Designing a minibinder against a Saprospiraceae outer membrane protein

The surface that the binder covered was a broad, mostly hydrophobic face of beta strands, edged by loops bearing a few polar and charged side chains. It belonged to an outer membrane protein beta-barrel domain-containing protein from a Saprospiraceae bacterium.

Target sequence: MRFSYTQILIVAFFLLSYFNASAQFQFGGGMKFNTNNQFKALGLNAKIGKDISEKFDINVDVAYYLATKASWSFDFNLHYRLFNLDDKLILNPTAGINFTRTDFDKDSNSVLNNSLNLGVSLRVPTDKYTYYIEPQWILDNGQFVFSVGVLYPTISR

Starting binder, a helical minibinder of 66 residues: SYDAIGNILLGMVRYTVKNAKEQGVELEYIILFLELFINIFKAAGFDKQAKKLEKVLEEVKKEYNQ

The binder laid its first two helices across this face. Helix 1 ran from the target's Leu85 and Leu89, past Ile133 and Phe146, to Phe33 and Lys40. Helix 2 came back alongside it, over the target's Leu42, Met31, Val148 and Tyr131. Each variant added mutations to the best design so far and was compared with it. Nothing here was measured: the structures were computed, and every effect on binding was a prediction from a model's assessment of the interface.

Computationally, the binder carrying Tyr2Phe+Phe33Gln bound far less favorably than the starting design. The binder's Tyr2 had rested against the target's Leu85, Asp86, Lys88 and Leu89, while its Phe33, in helix 2, had lain over the target's Met31, Phe146 and Val148. The variant could not be placed reliably. A polar amide on that greasy patch seemed a harsher change than removing a hydroxyl, but neither mutation was tested alone.

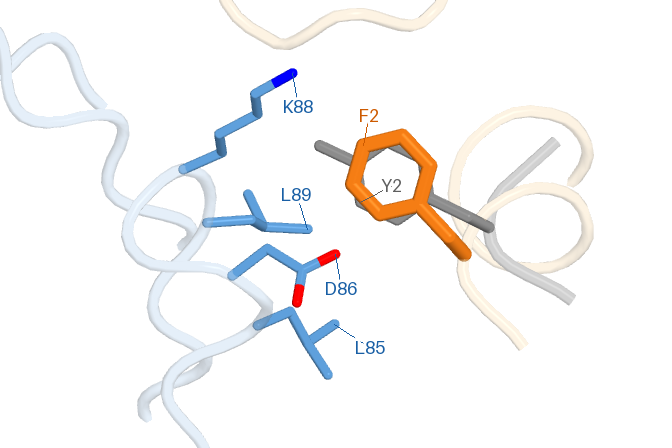
Tyr2Phe beside target Leu85, Asp86, Lys88 and Leu89, with the old side chain gray, the new one orange and the target's residues blue. These views use one predicted model apiece and draw its polar contacts as dashes; the description keeps to bonds found in a majority of the models.

For Leu9Ala+Leu36Tyr, the model expected binding to fall sharply. Leu9 in helix 1 had met the target's Leu122 and Ile133, and Leu36 in helix 2 had met its Tyr131 and Val148. No dependable binding arrangement emerged. Alanine may have left a gap at the first site, tyrosine may have crowded the second, or both.

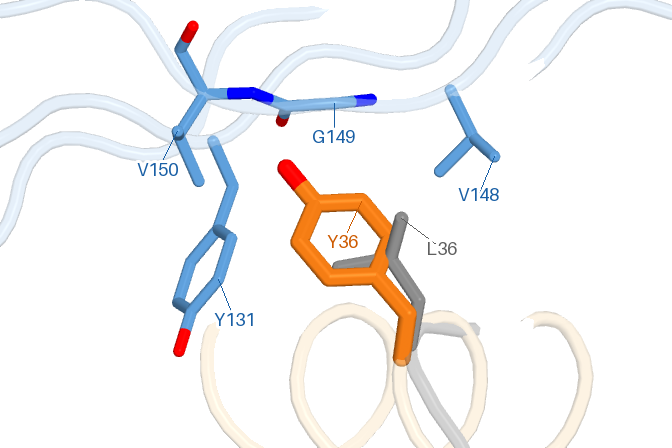
Leu36Tyr, laid onto the earlier design's pose, with target Tyr131, Val148, Gly149 and Val150.

From what the model said, Tyr15Glu+Thr16Val likely diminished binding. In helix 1, Tyr15 had only grazed the target's Thr35, and glutamate found no lasting partner. Valine kept threonine's contact with the target's Phe33 and also reached Phe146. That looked like a sensible hydrophobic addition, and the contacts did not clearly explain the loss.

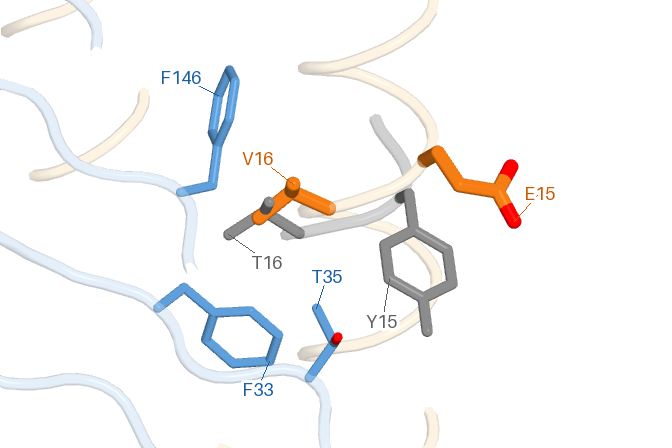
Thr16Val and Tyr15Glu with target Phe33, Thr35 and Phe146.

The takeaway for Phe46Tyr was that predicted binding improved. This residue, in the loop after helix 2, touched the target's Leu89 with either ring. Elsewhere, the binder's Tyr15 gained contact with the target's Phe33 as Ala20 lost it. A hydroxyl may have suited this loop at the edge of the interface, although no new hydrogen bond to the target accounted for the gain. Tyr46 was carried forward.

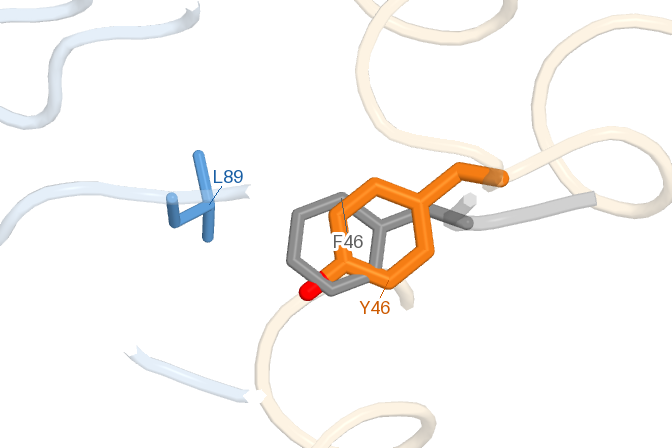
Phe46Tyr beside target Leu89.

Variant Thr16Val, assessed against the target, showed a loss in predicted affinity. Valine, which has a methyl where threonine has a hydroxyl, again added the target's Phe146 to the contact with Phe33. The binder's Leu32 also picked up the target's Met31. Farther off, however, its Tyr2 left the target's Asp86 and Leu89 and hydrogen-bonded to the backbone of Leu85. A small shift of the whole binder may have outweighed the local benefit.

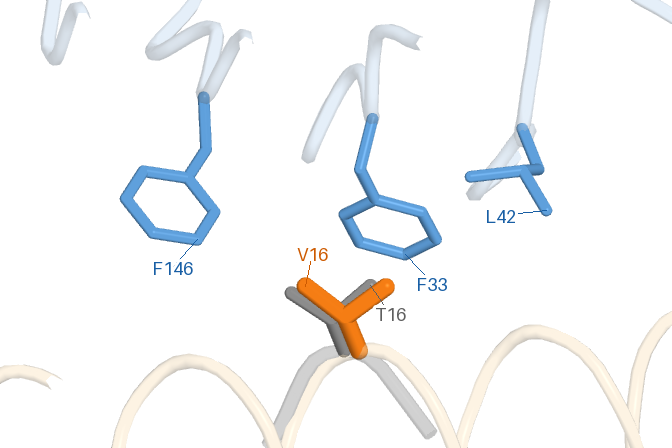
Thr16Val with target Phe33, Leu42 and Phe146.

Computationally, the binder carrying Leu36Val bound much less favorably than the best design so far. Leucine had bridged the target's Tyr131 and Val148, and with valine the model could not settle on a complex. Valine is also hydrophobic, but it is shorter and branches next to the backbone, which helices tolerate less well. Leucine's particular shape therefore seemed to matter.

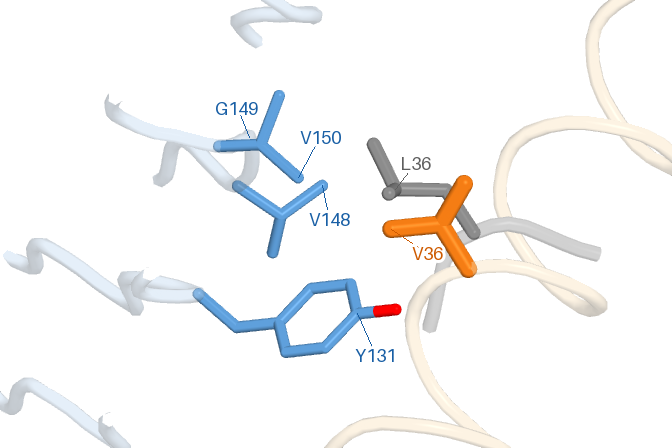
Leu36Val with target Tyr131, Val148, Gly149 and Val150.

For Tyr29Lys, the model expected a steep drop in binding. Early in helix 2, Tyr29 had leaned on the target's Leu66, and in the starting design on Leu42 too. With lysine, the binder's position became uncertain. A flexible, charged chain was probably a poor substitute for a flat ring against these leucines.

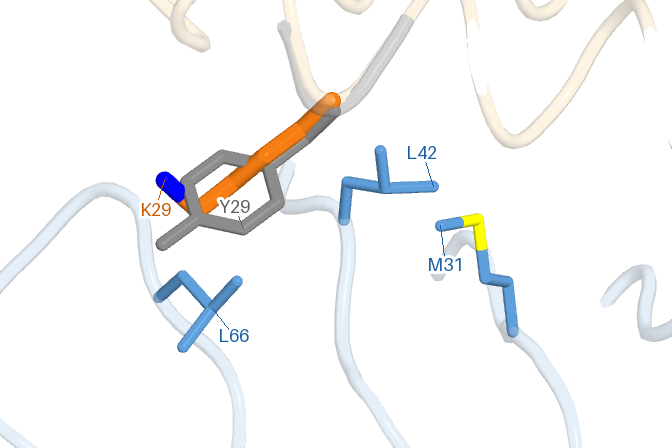
Tyr29Lys with target Met31, Leu42 and Leu66.

From what the model said, Asn39Ile likely weakened binding severely. Asn39 in helix 2 had touched the target's Tyr131, and the variant had no trustworthy placement. Isoleucine might seem a natural neighbor for an aromatic ring, so the old contact did not explain this result. Its branched bulk may have fitted poorly, or the position may have favored a polar group.

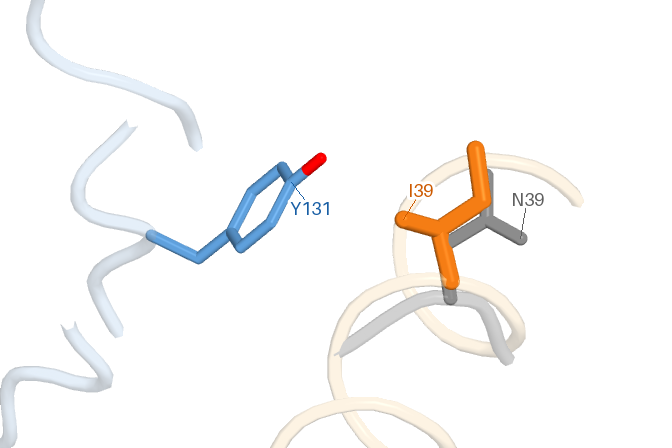
Asn39Ile beside target Tyr131.

The takeaway for Thr16Val+Asn19Met was that modelled binding deteriorated. Asn19 in helix 1 had touched the target's Phe33 and Lys40 and hydrogen-bonded to the lysine. Methionine kept both neighbors but lost the bond. Val16 reached the target's Phe146 as before, while the binder's Val13 lost that ring and Tyr15 lost the target's Phe33 and Thr35. The missing bond was a plausible cost, but Thr16Val alone had already been unfavorable.

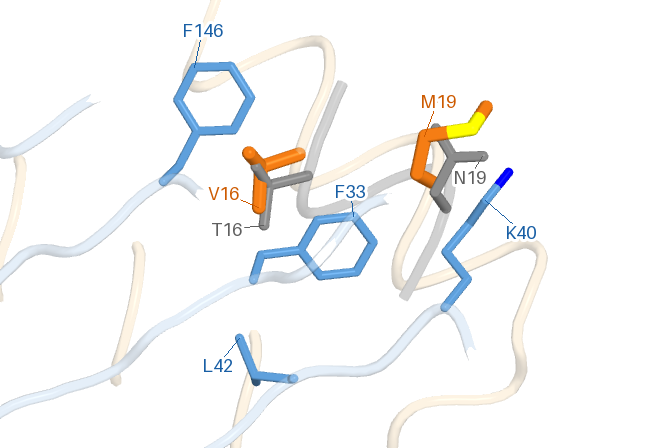
Asn19Met and Thr16Val with target Phe33, Lys40, Leu42 and Phe146.

Variant Lys18Arg+Ala20Met+Lys52Glu showed a gain in predicted affinity. Ala20 in helix 1 had scarcely reached the target's Phe33, whereas the longer, pliable methionine settled against the ring. Positions 18 and 52, in helices 1 and 3, had no persistent target contact before or after. The binder's Thr16 gained the target's Phe146 and Tyr29 regained Leu42, while its Tyr15 lost the target's Phe33 and its own Phe33 lost Leu42. Met20 offered the most direct explanation, though it was not isolated. All three mutations were kept.

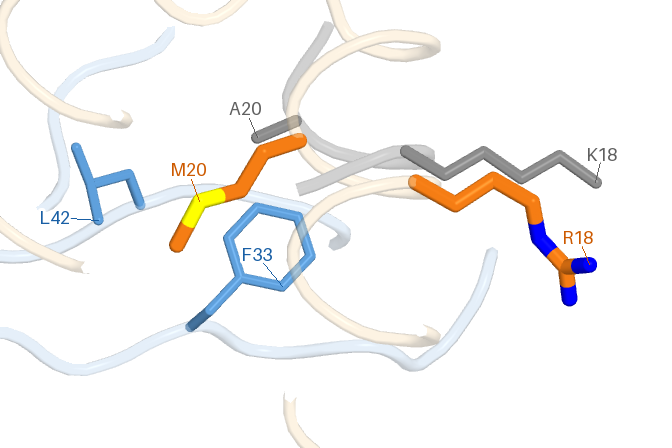
Ala20Met and Lys18Arg with target Phe33 and Leu42.

Computationally, the binder carrying Gln23Thr+Val25Lys bound less favorably than the best design so far. Threonine, late in helix 1, retained glutamine's contact with the target's Lys40 and added Phe33, and the binder's Glu22 formed a salt bridge with Lys40. In the following loop, however, Val25 had covered the target's Leu42, and lysine made no stable contact. Losing that hydrophobic cover may have cost more than the salt bridge returned.

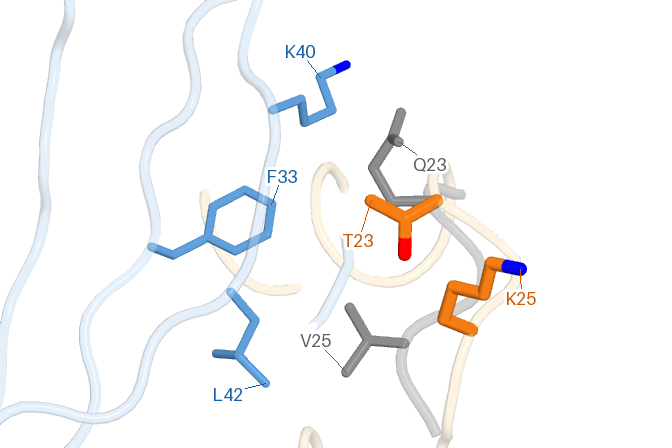
Gln23Thr and Val25Lys with target Phe33, Lys40 and Leu42.

For Thr16Val+Glu26Asp, the model expected binding to hold about level. Thr16 by now touched both Phe33 and Phe146 on the target, and valine did the same. Loop position 26 stayed clear of the target with either acid. The similar contacts fitted the similar outcome, and neither mutation was retained here.

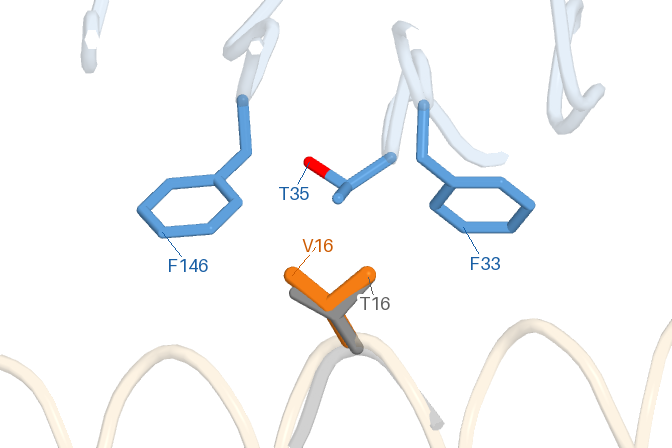
Thr16Val with target Phe33, Thr35 and Phe146.

From what the model said, Thr16Val+Phe37Thr likely enhanced binding. Val16 again kept the target's Phe33 and Phe146. In helix 2, Phe37 had contacted the target's Ile133, Phe146 and Val148, whereas threonine only brushed Val148. Meanwhile the binder's Met12 gained the target's Pro135 and Phe41 gained Ile133. Removing the large ring may have let its neighbors settle closer. Valine had brought no gain in earlier variants, which pointed to Thr37 or the combination, but Thr37 was never tested alone. Both were carried forward.

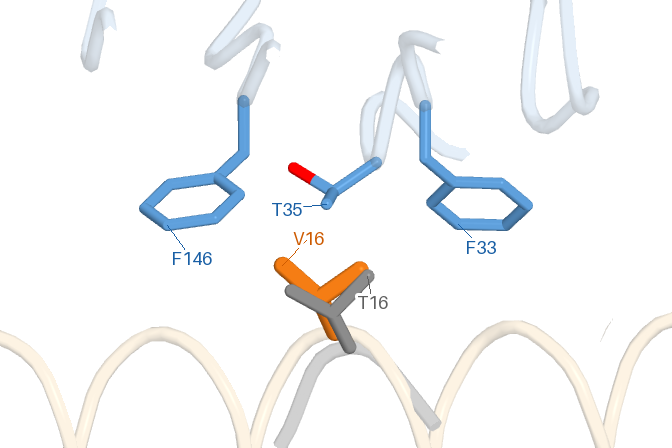
Thr16Val with target Phe33, Thr35 and Phe146.

The takeaway for Met12Ile+Leu36Trp+Phe41Leu was that predicted binding deteriorated greatly. Met12 had spanned the target's Pro135 and Phe146, Leu36 its Tyr131 and Val148, and Phe41 had reached its Ile133. The model found no convincing arrangement for this variant. Tryptophan may have been too bulky, consistent with the poor showing of the other replacements for Leu36, but the reduced reach at positions 12 and 41 could also have contributed.

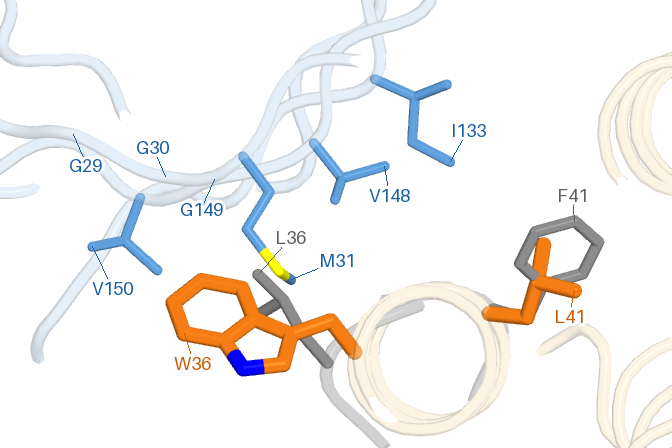
Leu36Trp and Phe41Leu with target Met31, Ile133, Val148, Gly149 and Val150.

Variant Tyr2Leu+Leu9Tyr+Tyr15Asn showed a loss in computed affinity. Leu2 kept the target's Leu85 but gave up Asp86 and Leu89, and Asn15 lost tyrosine's contact with the target's Thr35. Tyr9 retained the target's Leu122 and Ile133, added Pro135 and hydrogen-bonded to the backbone of Val120. The binder's Ala44 and Tyr46 also gained the target's Leu89. These additions apparently did not compensate for replacing the two original tyrosines, although Tyr9 itself could have introduced strain.

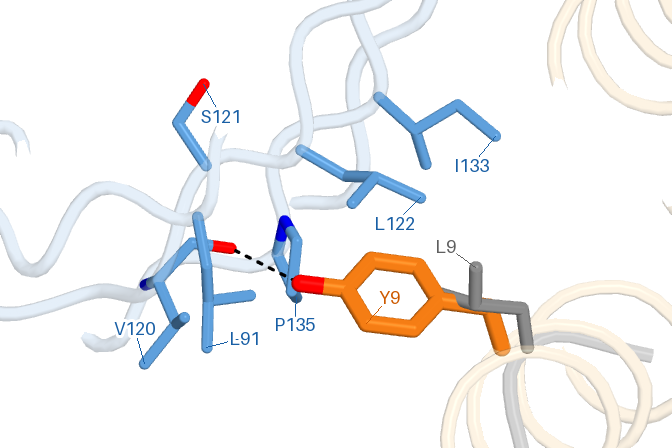
Leu9Tyr with target Val120, Leu122, Ile133 and Pro135.

Computationally, the binder carrying Ile40Phe bound comparably to the best design so far. In helix 2, isoleucine had sat among the target's Tyr131, Ile133 and Val148. The larger ring left Val148, kept the others and extended to Leu89, Leu122, Val124 and Tyr132. The binder's Leu36 traded the target's Tyr131 for Met31, Ala43 gained Val124, and Leu9 lost Ile133. The ring seemed to redistribute the packing without improving it, and Ile40 stayed.

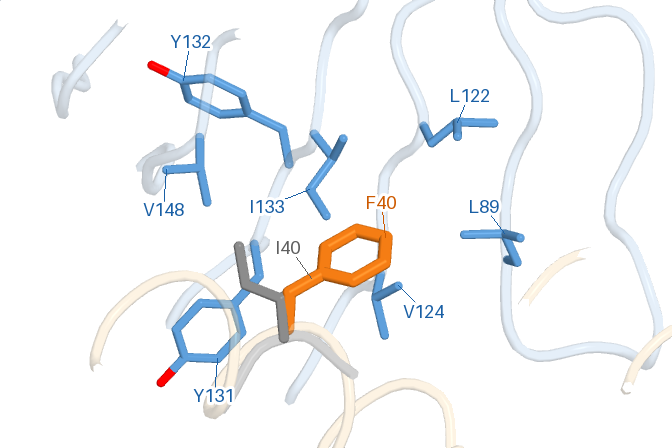
Ile40Phe with target Leu89, Leu122, Val124, Tyr131, Tyr132, Ile133 and Val148.

For Asn19Asp+Ile40Met, the model expected binding to fall a long way. Asn19 had touched the target's Phe33 and hydrogen-bonded to Lys40, while the binder's Ile40 had lain against the target's Tyr131, Ile133 and Val148. No reliable complex was obtained. Aspartate could in principle pair with lysine, but it would also put a charge beside an aromatic face, and flexible methionine may have filled its site less firmly. The two effects could not be separated.

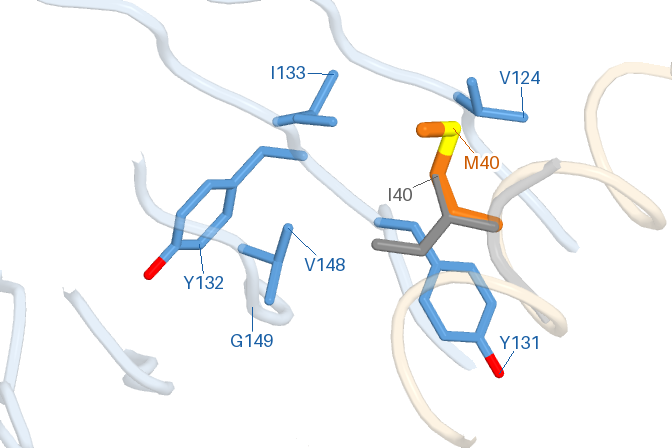
Ile40Met with target Val124, Tyr131, Ile133 and Val148.

From what the model said, Met20Ile+Leu32Phe+Phe33Leu likely diminished binding. Ile20 kept the target's Phe33 and added Leu42, and Phe32 touched the target's Met31 as leucine had. The binder's Leu33 retained Met31 but no longer reached the target's Phe146 or Val148. Although Met12 gained the target's Phe144, Gln23 lost Lys40, and Val25 and Tyr29 lost Leu42. The smaller side chain at position 33 and the loosening around the binder's first loop were both plausible causes.

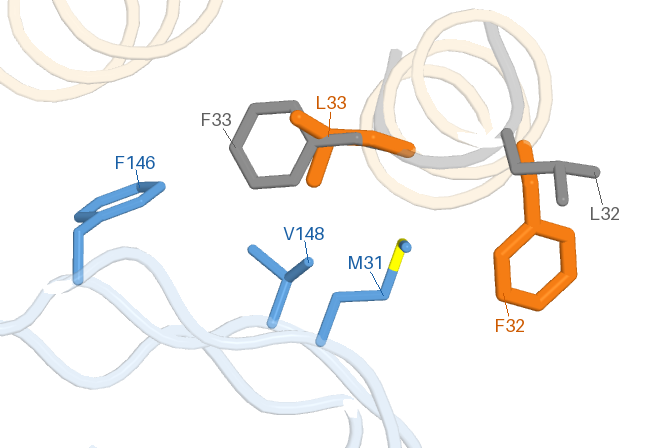
Phe33Leu and Leu32Phe with target Met31, Phe146 and Val148.

The best design overall carried Thr16Val+Lys18Arg+Ala20Met+Phe37Thr+Phe46Tyr+Lys52Glu. It was predicted to bind far better than the starting design, and its interface was modelled with confidence.

Final binder: SYDAIGNILLGMVRYVVRNMKEQGVELEYIILFLELTINIFKAAGYDKQAKELEKVLEEVKKEYNQ

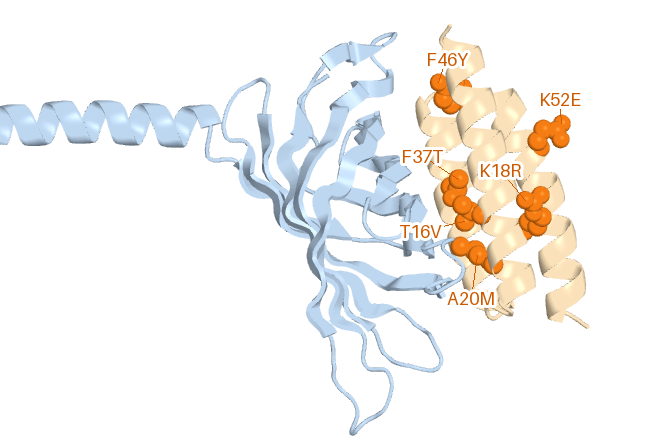
The whole final complex, with the target pale blue, the binder pale orange and the side chains that differ from the start shown as orange spheres.

The predictions favored a binder that covered this target's strands with hydrophobic side chains of closely matched size. In helix 2, that meant an aromatic Tyr29 by the target's leucines, Phe33 over its Met31, Phe146 and Val148, and Leu36 between its Tyr131 and Val148. Position 40 accepted isoleucine or phenylalanine. In helix 1, Leu9 and Met12 covered the target's Leu122, Ile133 and Pro135, while Val16 and Met20 met its Phe33. Valine at 16 was favored only together with the small Thr37, and the evidence for most helix 1 positions came from combined mutations.

At the margins, the predictions favored Tyr2 by the target's Leu85, an uncharged hydrogen-bonding Asn19 by its Lys40, and a hydrophobic Val25 over its Leu42. They also favored Asn39 and Tyr46, although neither was a steady contact in the final complex. They argued against resizing Leu36, placing charged or polar groups at positions 25, 29 and 33, and assuming that extra contacts or greater hydrophobicity would be enough to improve a design.